# Designing a nanobody against a Sphingobium NIPSNAP domain

The starting design is a nanobody (VHH) that lays all three CDR loops against a NIPSNAP domain-containing protein from Sphingobium. Structures and binding outcomes alike are computer predictions, not measurements. Numbering is sequential along each chain.

Target sequence: MNEIPIAGRATQLKRYWIAPDRWDDYMRVWERIALIRRRCGFDIPFAYADRENSIFTWAISHDNFAEGAARYYADPERKTVSRTDYDPATGAYSIDASRSEGQAVEDYIVKAEIDFVTPVAVP

Starting nanobody: QVQLVESGGGLVQPRGSLRLSCAASGFTSTILNMSWYRQAPGKEREMVSTIDFIIGTTNYSDSVKGRFTISRDNAKNTVYLHMNSLKPEDTAVYYCNAVDFFTKPWGQGTQVTVSS

Structure prediction before any mutation:
Amino acid sequence: MNEIPIAGRATQLKRYWIAPDRWDDYMRVWERIALIRRRCGFDIPFAYADRENSIFTWAISHDNFAEGAARYYADPERKTVSRTDYDPATGAYSIDASRSEGQAVEDYIVKAEIDFVTPVAVP
Amino acid sequence: QVQLVESGGGLVQPRGSLRLSCAASGFTSTILNMSWYRQAPGKEREMVSTIDFIIGTTNYSDSVKGRFTISRDNAKNTVYLHMNSLKPEDTAVYYCNAVDFFTKPWGQGTQVTVSS
Repeated sequence: MNEIPIAGRATQLKRYWIAPDRWDDYMRVWERIALIRRRCGFDIPFAYADRENSIFTWAISHDNFAEGAARYYADPERKTVSRTDYDPATGAYSIDASRSEGQAVEDYIVKAEIDFVTPVAVP
Repeated sequence: QVQLVESGGGLVQPRGSLRLSCAASGFTSTILNMSWYRQAPGKEREMVSTIDFIIGTTNYSDSVKGRFTISRDNAKNTVYLHMNSLKPEDTAVYYCNAVDFFTKPWGQGTQVTVSS
């Protein structure tokens, strides 16, 4: 069975373990990524730093997540800060190891957890 | 240790069906997509089907559209390739591939043989 795209507003939770002595490098690149996400129609509900454990936790939301993701991966500035590409012809992600050497967000992340989550109302 | 383990291959008659499985283990980062590729003797490895774990879409090569279905068990990092209406041209070693944030590992392959 083919999976359908996420319908309606979707939220993606991201938890990144950052190389301990690369935090400032990560933050500079992340700030660029955040701007690109926002111009592609994503909201960023929160972003939290746990510097002692070197963990950065943030979320992105979009009313049409698949459309927002397509805009994001097509954005030319994103290619200057990330090596991850998406090929719409095959539906596959790829990693261009030679691109943006020393400036790609992947250089600063040692582990990444990414999940779609459902917000709950807080009383 | 990152591992991809394919299973379910075998010998089958034309117009028959098979289900391949690929179980992923040892990944510490979220898997972005998993794919099936195949390689027939004397030919280059070619994409068969991909399932995207982030956007939730599936893709198929033209040669298998309408006959093969990729699916995922969300509780397990396992994908399936449901192969129907099999033809002798589908004979190949089928490989599982996964992409996470850093790596693109491959499984060892499982042989599918469709003989008349």

In CDR1, S29 and T30 hydrogen bond to the target's backbone at A112 and I114. CDR2 covers target T90 to Y93 and reaches helical A66 and A69. In CDR3, F101 and F102 rest against the target's I109 to A112 stretch. All substitutions are in the nanobody.

## 1. N33S/K104S

Problem: Briefly, what does N33S/K104S do to predicted binding?

Solution: It improves it greatly, giving a new running best. The smaller S33 keeps the hydrogen bond to target Y93's backbone but leaves A92, while binder D52 trades target Y93 for Y86 and G91. Position 104 makes no lasting contact either way. These contacts do not clearly explain the gain.

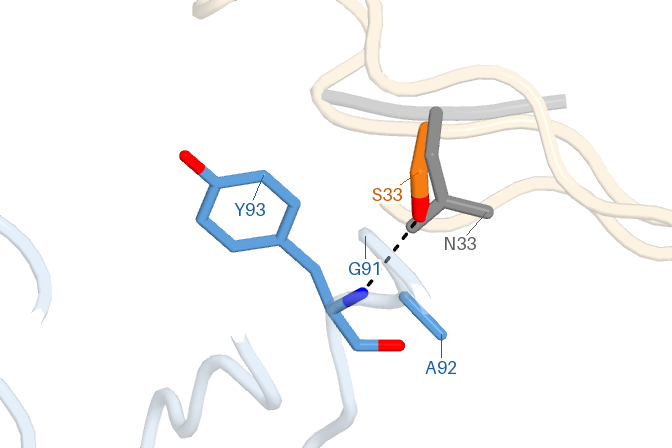
N33S near target G91, A92 and Y93, with the old side chain gray, the new one orange and target residues blue. These views use one predicted model apiece and draw its polar contacts as dashes; the text follows the consensus of the predictions, so the two can differ.

## 2. N59L/V99Y

Problem: With N59L/V99Y as the only difference from the running best, would predicted binding stay the same?

Solution: No, it would increase, and both are kept. The nanobody resettles, and L59 exchanges a hydrogen bond to target T90 for contact with M1 and E3. Y99 still meets target Y93 and I95 and adds a hydrogen bond to T84, plausibly because tyrosine offers reach and a hydroxyl that valine lacks.

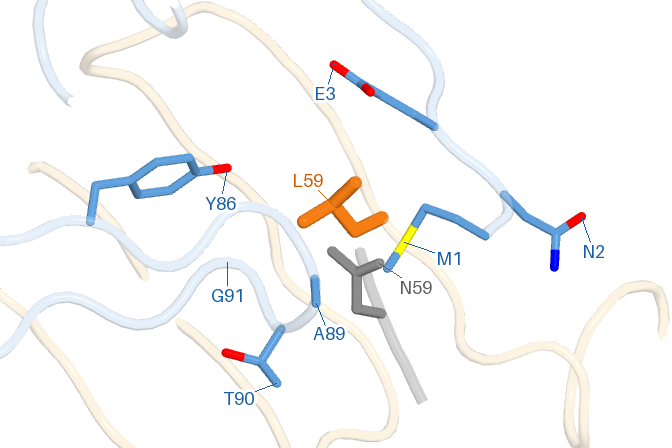
N59L near target M1, E3, T90 and G91.

## 3. Y99V/F102N

Problem: What is the expected binding outcome of Y99V/F102N?

Solution: Likely much impaired, so the running best stands. V99 cannot hydrogen bond to target T84. The small, polar N102 abandons target I109, V110 and K111 and only grazes E106. Either lost ring could account for the drop.

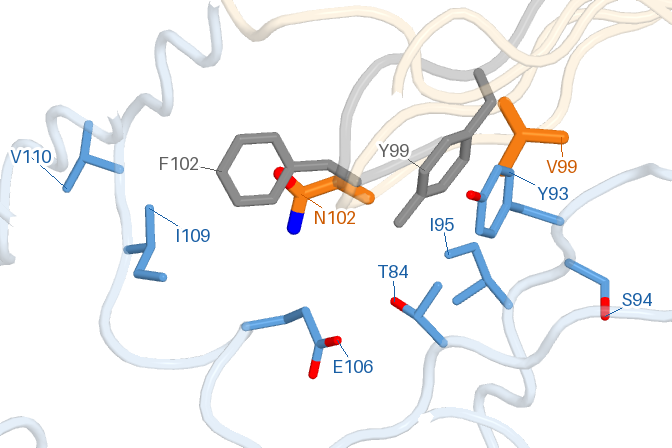
Y99V/F102N near target T84, Y93, I95, E106 and I109.

## 4. T58I

Problem: Briefly, how does T58I affect predicted binding?

Solution: It improves it and is carried forward. T58 pairs its backbone with target I4, whereas I58 nestles against I4 and P5. Binder I51 and F53 also close in on target I4, suggesting that a small hydrophobic cluster outweighs the lost hydrogen bond.

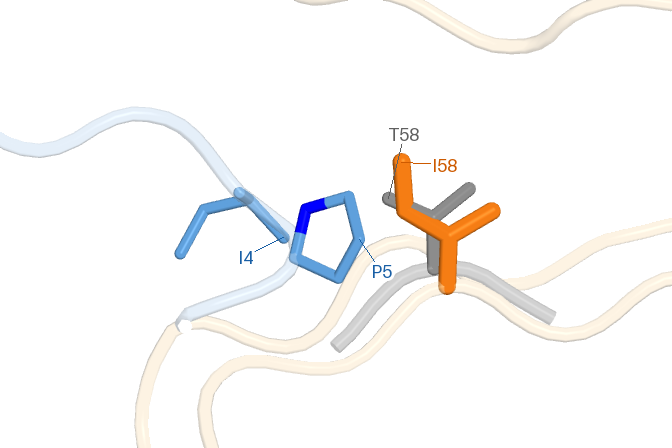
T58I beside target I4 and P5.

## 5. I55L/F101D

Problem: Would I55L/F101D leave predicted binding unchanged?

Solution: No, it would fall sharply, and neither is kept. The nanobody moves, and L55 leaves target A69, Y73 and Y86 for A66. D101 gains a salt bridge with target K14 but loses I109 and A112, apparently a poor trade for nonpolar contact.

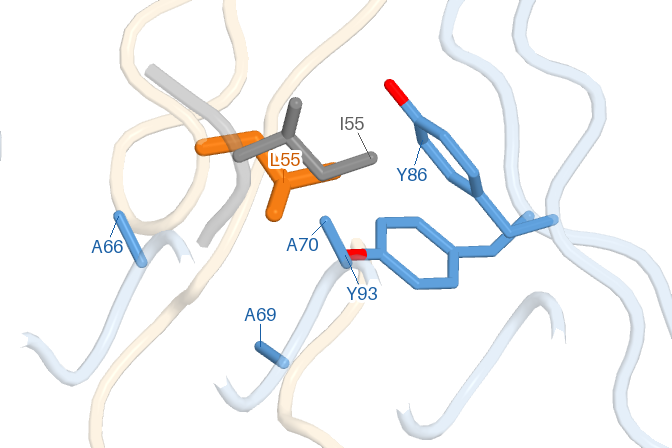
I55L near target A66, A69 and Y86, with the old binder overlaid on the new pose.

## 6. G56T/F101I

Problem: How is G56T/F101I expected to compare with the running best?

Solution: Binding is likely much weaker, so the pair is dropped. T56 leans on target I6 and F116 in place of glycine's backbone bond to I6. I101 leaves target I109, A112 and I114 for E106, hinting that hydrophobicity alone cannot replace the ring.

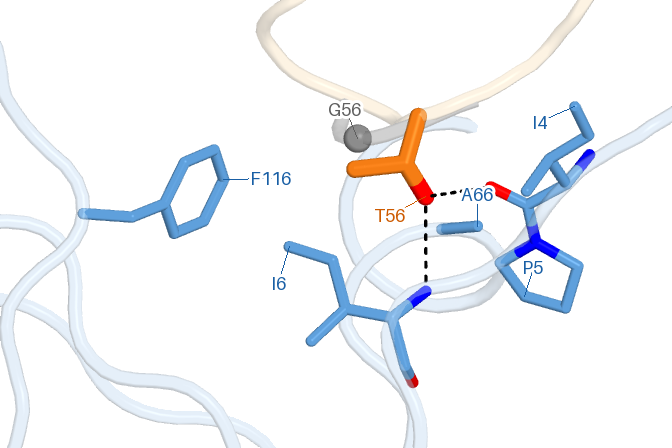
G56T near target I6 and F116.

## 7. I58T/L59N

Problem: In short, what does I58T/L59N do to predicted binding?

Solution: It impairs it severely and is discarded. These polar reversions only brush the target where I58 meets I4 and P5 and L59 meets T90. Binder T50, I54 and G56 lose hydrogen bonds too, so the nonpolar pair may help seat all of CDR2.

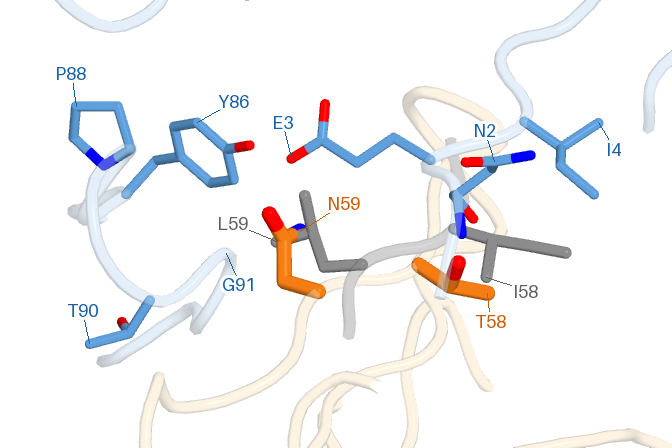
I58T/L59N near target I4, T90 and G91.

## 8. S29L/L59M

Problem: If only S29L/L59M were changed, would predicted binding hold steady?

Solution: No, it would drop steeply, so the running best stays. L29 loses serine's hydrogen bond to target A112, and binder T30 loses its bonds to A112 and I114. M59 leaves target T90 and merely skims its neighbors. CDR1 may need a small polar residue to lie close to that strand.

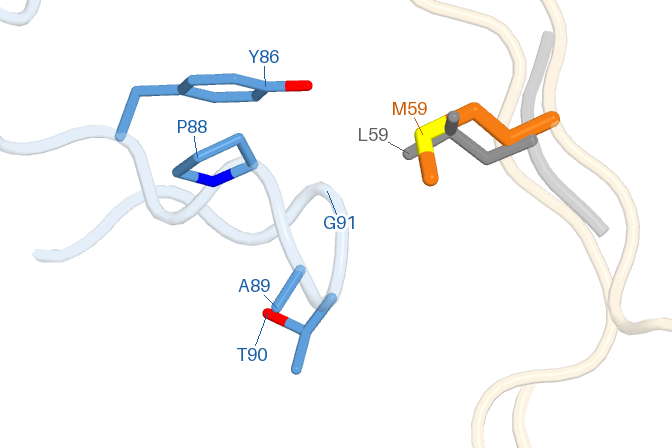
L59M near target Y86, P88, A89, T90 and G91.

## 9. I54L/G56E

Problem: What binding outcome is expected from I54L/G56E?

Solution: Likely comparable to the running best, which is retained. L54 keeps the backbone bond to target Q12 and swaps Y73 for I114. E56 loses the backbone bond to target I6 but lies along P5, I6 and F116. Gains and losses seem to balance, so glycine is not essential.

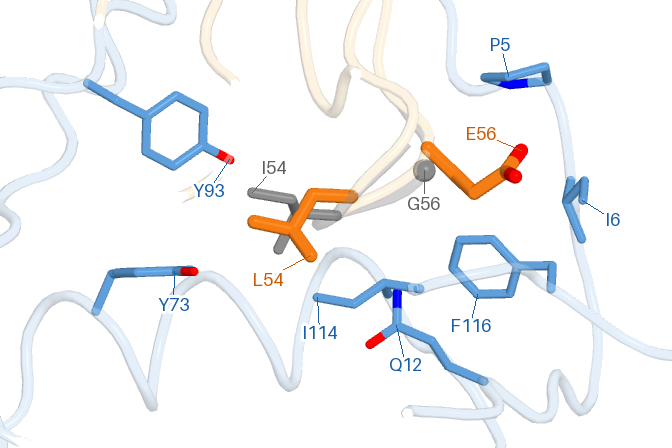
I54L/G56E near target P5, I6, Q12, I114 and F116.

## 10. F101P

Problem: Briefly, what does F101P mean for predicted binding?

Solution: It impairs it greatly and is not kept. P101 meets target E106 instead of I109, A112 and I114. The nanobody slides, breaking CDR1's hydrogen bonds to target A112. This lone substitution suggests the phenyl ring is an anchor, though proline also constrains the backbone.

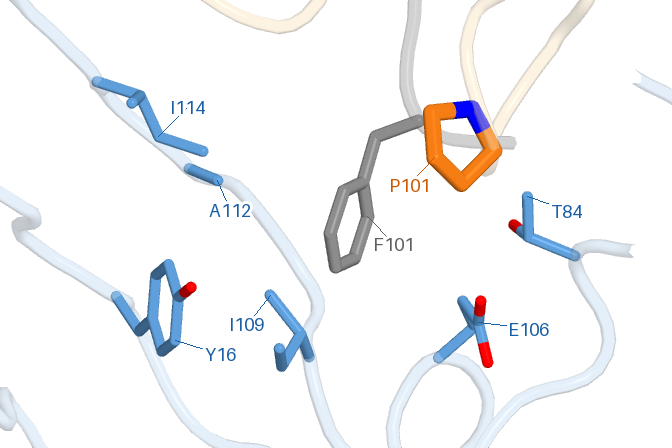
F101P near target E106, I109, A112 and I114.

## 11. I55L/Y99R

Problem: Would predicted binding be the same with I55L/Y99R?

Solution: No, it would be far lower, and both are set aside. L55 loses target Y73. R99 still hydrogen bonds to target T84 but no longer rests against it or I95. Shape may therefore matter at these positions as well as bonding.

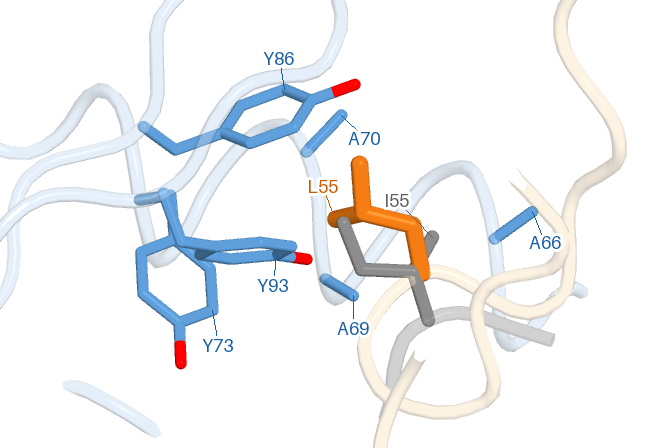
I55L near target A69, Y73 and Y86.

## 12. L32M/I54M

Problem: What is the binding forecast for L32M/I54M?

Solution: Likely impaired, leaving the running best in place. M32 touches target I114 as leucine does. M54 loses target Q12 and Y73 and turns toward I114, which binder F101 now misses. The flexible methionines may crowd that spot.

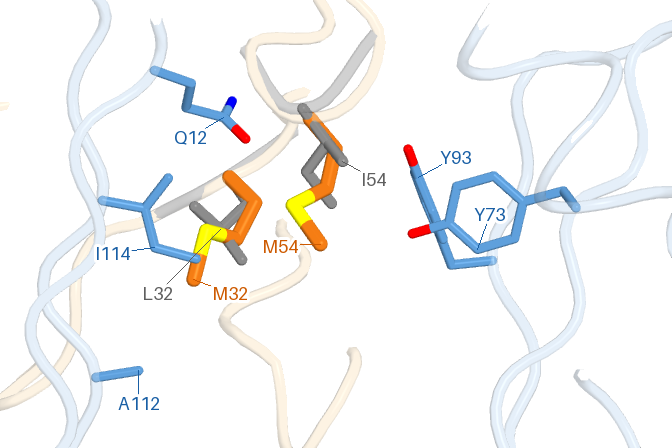
L32M/I54M near target Q12, Y73, Y93 and I114.

## 13. Y99D/S104N

Problem: In short, how does Y99D/S104N affect predicted binding?

Solution: It impairs it severely and is dropped. No reliable arrangement of the complex emerges, so the new contacts are unknown. A short, charged aspartate plausibly cannot replace tyrosine against target T84, Y93 and I95. S104 only grazes target Y93, but its replacement may contribute.

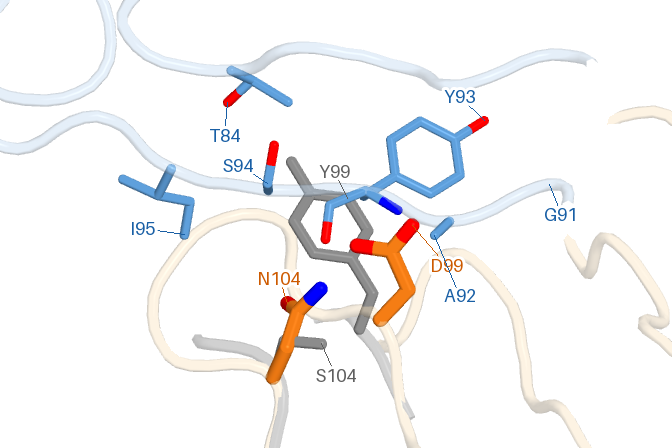
Y99D/S104N near target T84, Y93 and I95, with the variant overlaid on the earlier pose.

## 14. D52N/L59N

Problem: Would D52N/L59N leave predicted binding where it is?

Solution: No, it would decrease greatly, so neither is kept. The neutral N52 hydrogen bonds to target G91's backbone instead of Y93, while N59 still meets T90. Binder F53 and I54 both lose their bonds to target Q12, suggesting a less well seated CDR2.

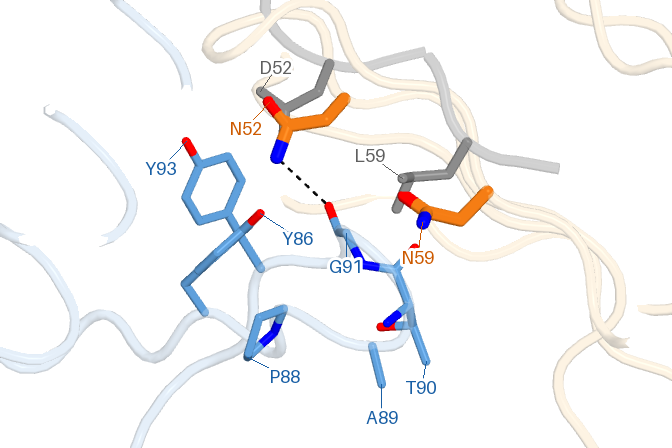
D52N/L59N near target T90, G91 and Y93.

## 15. T28S/D52L/F53Y/F102L

Problem: What binding outcome is expected from T28S/D52L/F53Y/F102L?

Solution: Likely much impaired, and the set is discarded. The nanobody docks differently: L52 moves from target Y93 to V110, and L102 from the I109 stretch to M1 and Y93. S28 and Y53 find no lasting partner. The rearrangement obscures any individual cause.

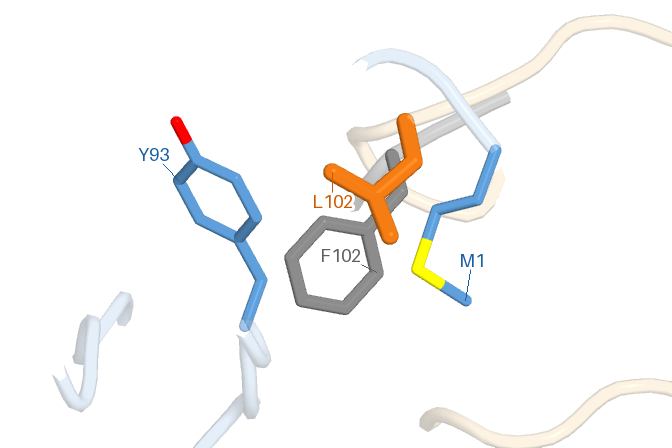
F102L near target M1 and Y93, with the old binder overlaid on the new pose.

## 16. S29K/I58F

Problem: Briefly, what does S29K/I58F do to predicted binding?

Solution: It impairs it greatly and is not adopted. Like leucine, the long K29 loses target A112, again suggesting limited room. F58 gains a backbone bond to target I4 but leaves P5, and binder I51 loses its contact with I4.

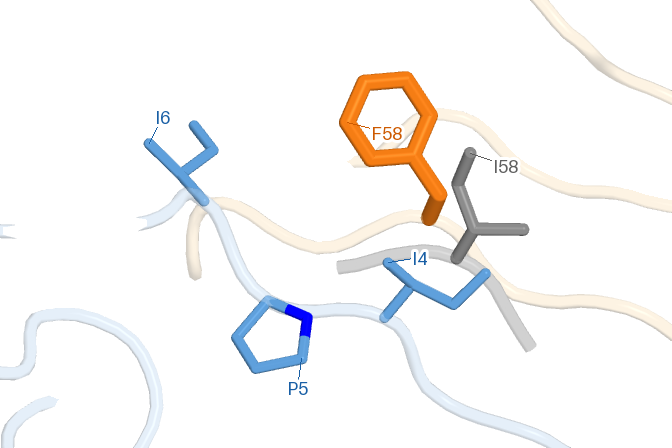
I58F beside target I4, P5 and I6.

## 17. T28V/T50S/L59Q/F102L

Problem: With T28V/T50S/L59Q/F102L, would predicted binding stay the same?

Solution: No, it would decrease, so the running best remains. S50 and Q59 stay with target T90, but S50 loses G91, and V28 has no lasting partner. L102 trades target V110 for E106. CDR1 slips from target A112 toward I114 and D115, possibly a poorer alignment.

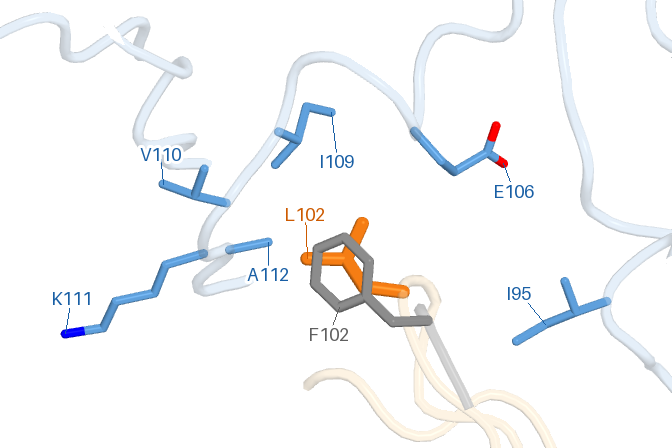
F102L near target E106, I109, V110 and K111.

## 18. F53V/G56Q

Problem: How is F53V/G56Q expected to bind relative to the running best?

Solution: Likely more weakly, so it is dropped. V53 leaves target I4 and Q12 for F116, and Q56 replaces the backbone bond to I6 with contact to I6 and F116. Binder I51 and I58 also lose target I4, suggesting that the hydrophobic cluster unravels.

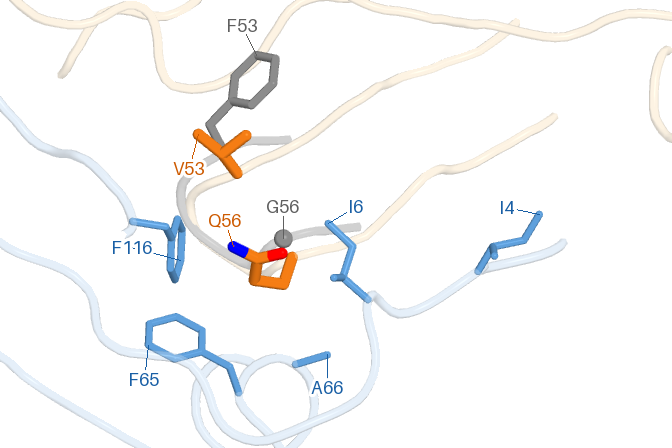
F53V/G56Q near target I4, I6 and F116.

## 19. S33N/I54S/T57I/T103K

Problem: In short, what does S33N/I54S/T57I/T103K do to predicted binding?

Solution: It improves it, and all four are kept. The restored N33 hydrogen bonds to target G91's backbone. S54 retains target Q12 and replaces nonpolar contact with a hydrogen bond to Y73. I57 and K103 make only glancing contact. The added bonds may explain the gain, though no substitution is tested alone.

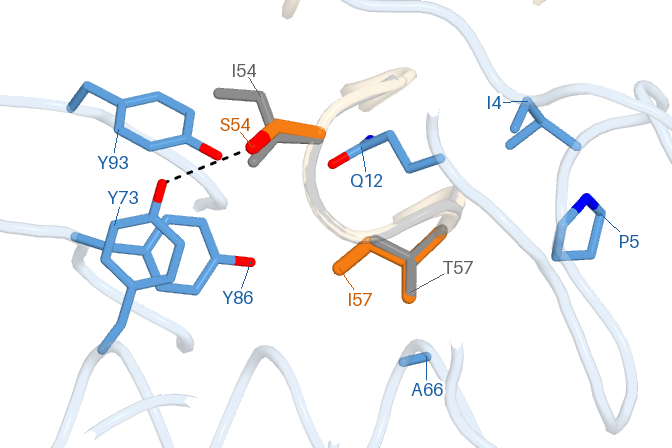
I54S/T57I near target Q12, A66, Y73 and Y86.

## The resulting design

Design 19 is the best overall, with a confidently modelled interface and far better predicted binding than the start. It carries I54S/T57I/T58I/N59L/V99Y/T103K/K104S.

Final nanobody: QVQLVESGGGLVQPRGSLRLSCAASGFTSTILNMSWYRQAPGKEREMVSTIDFSIGIILYSDSVKGRFTISRDNAKNTVYLHMNSLKPEDTAVYYCNAYDFFKSPWGQGTQVTVSS

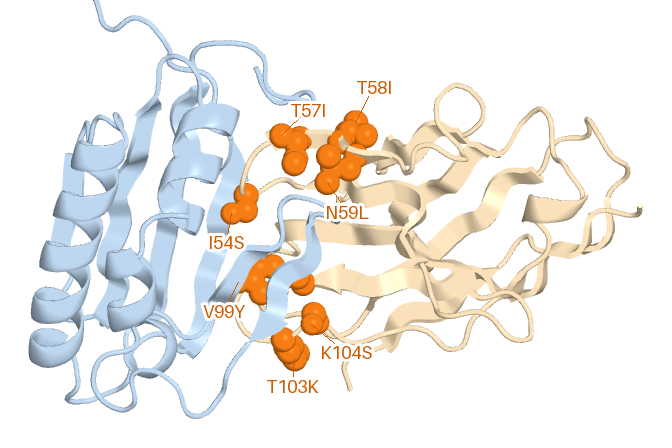
The final complex, with the target pale blue, the binder pale orange and side chains that differ from the start as orange spheres.

## What this target wants

The predictions favor aromatic side chains in CDR3: F101 against target I109, A112 and I114, F102 along I109 to K111, and Y99 over T84 and Y93. In CDR1, they favor small, polar S29 and T30 bonding to the target's A112 to I114 backbone.

In CDR2, they favor hydrophobic I51, F53 and I58 around target I4, I55 against the helix and Y86, and L59 at T90. Between these, D52 and S54 hydrogen bond to target Y93 and Y73.

They disfavor losing the aromatic rings, lengthening position 29 and making 58 and 59 polar together. Only T58I and F101P are tested alone, so the other preferences are inferred from combined substitutions.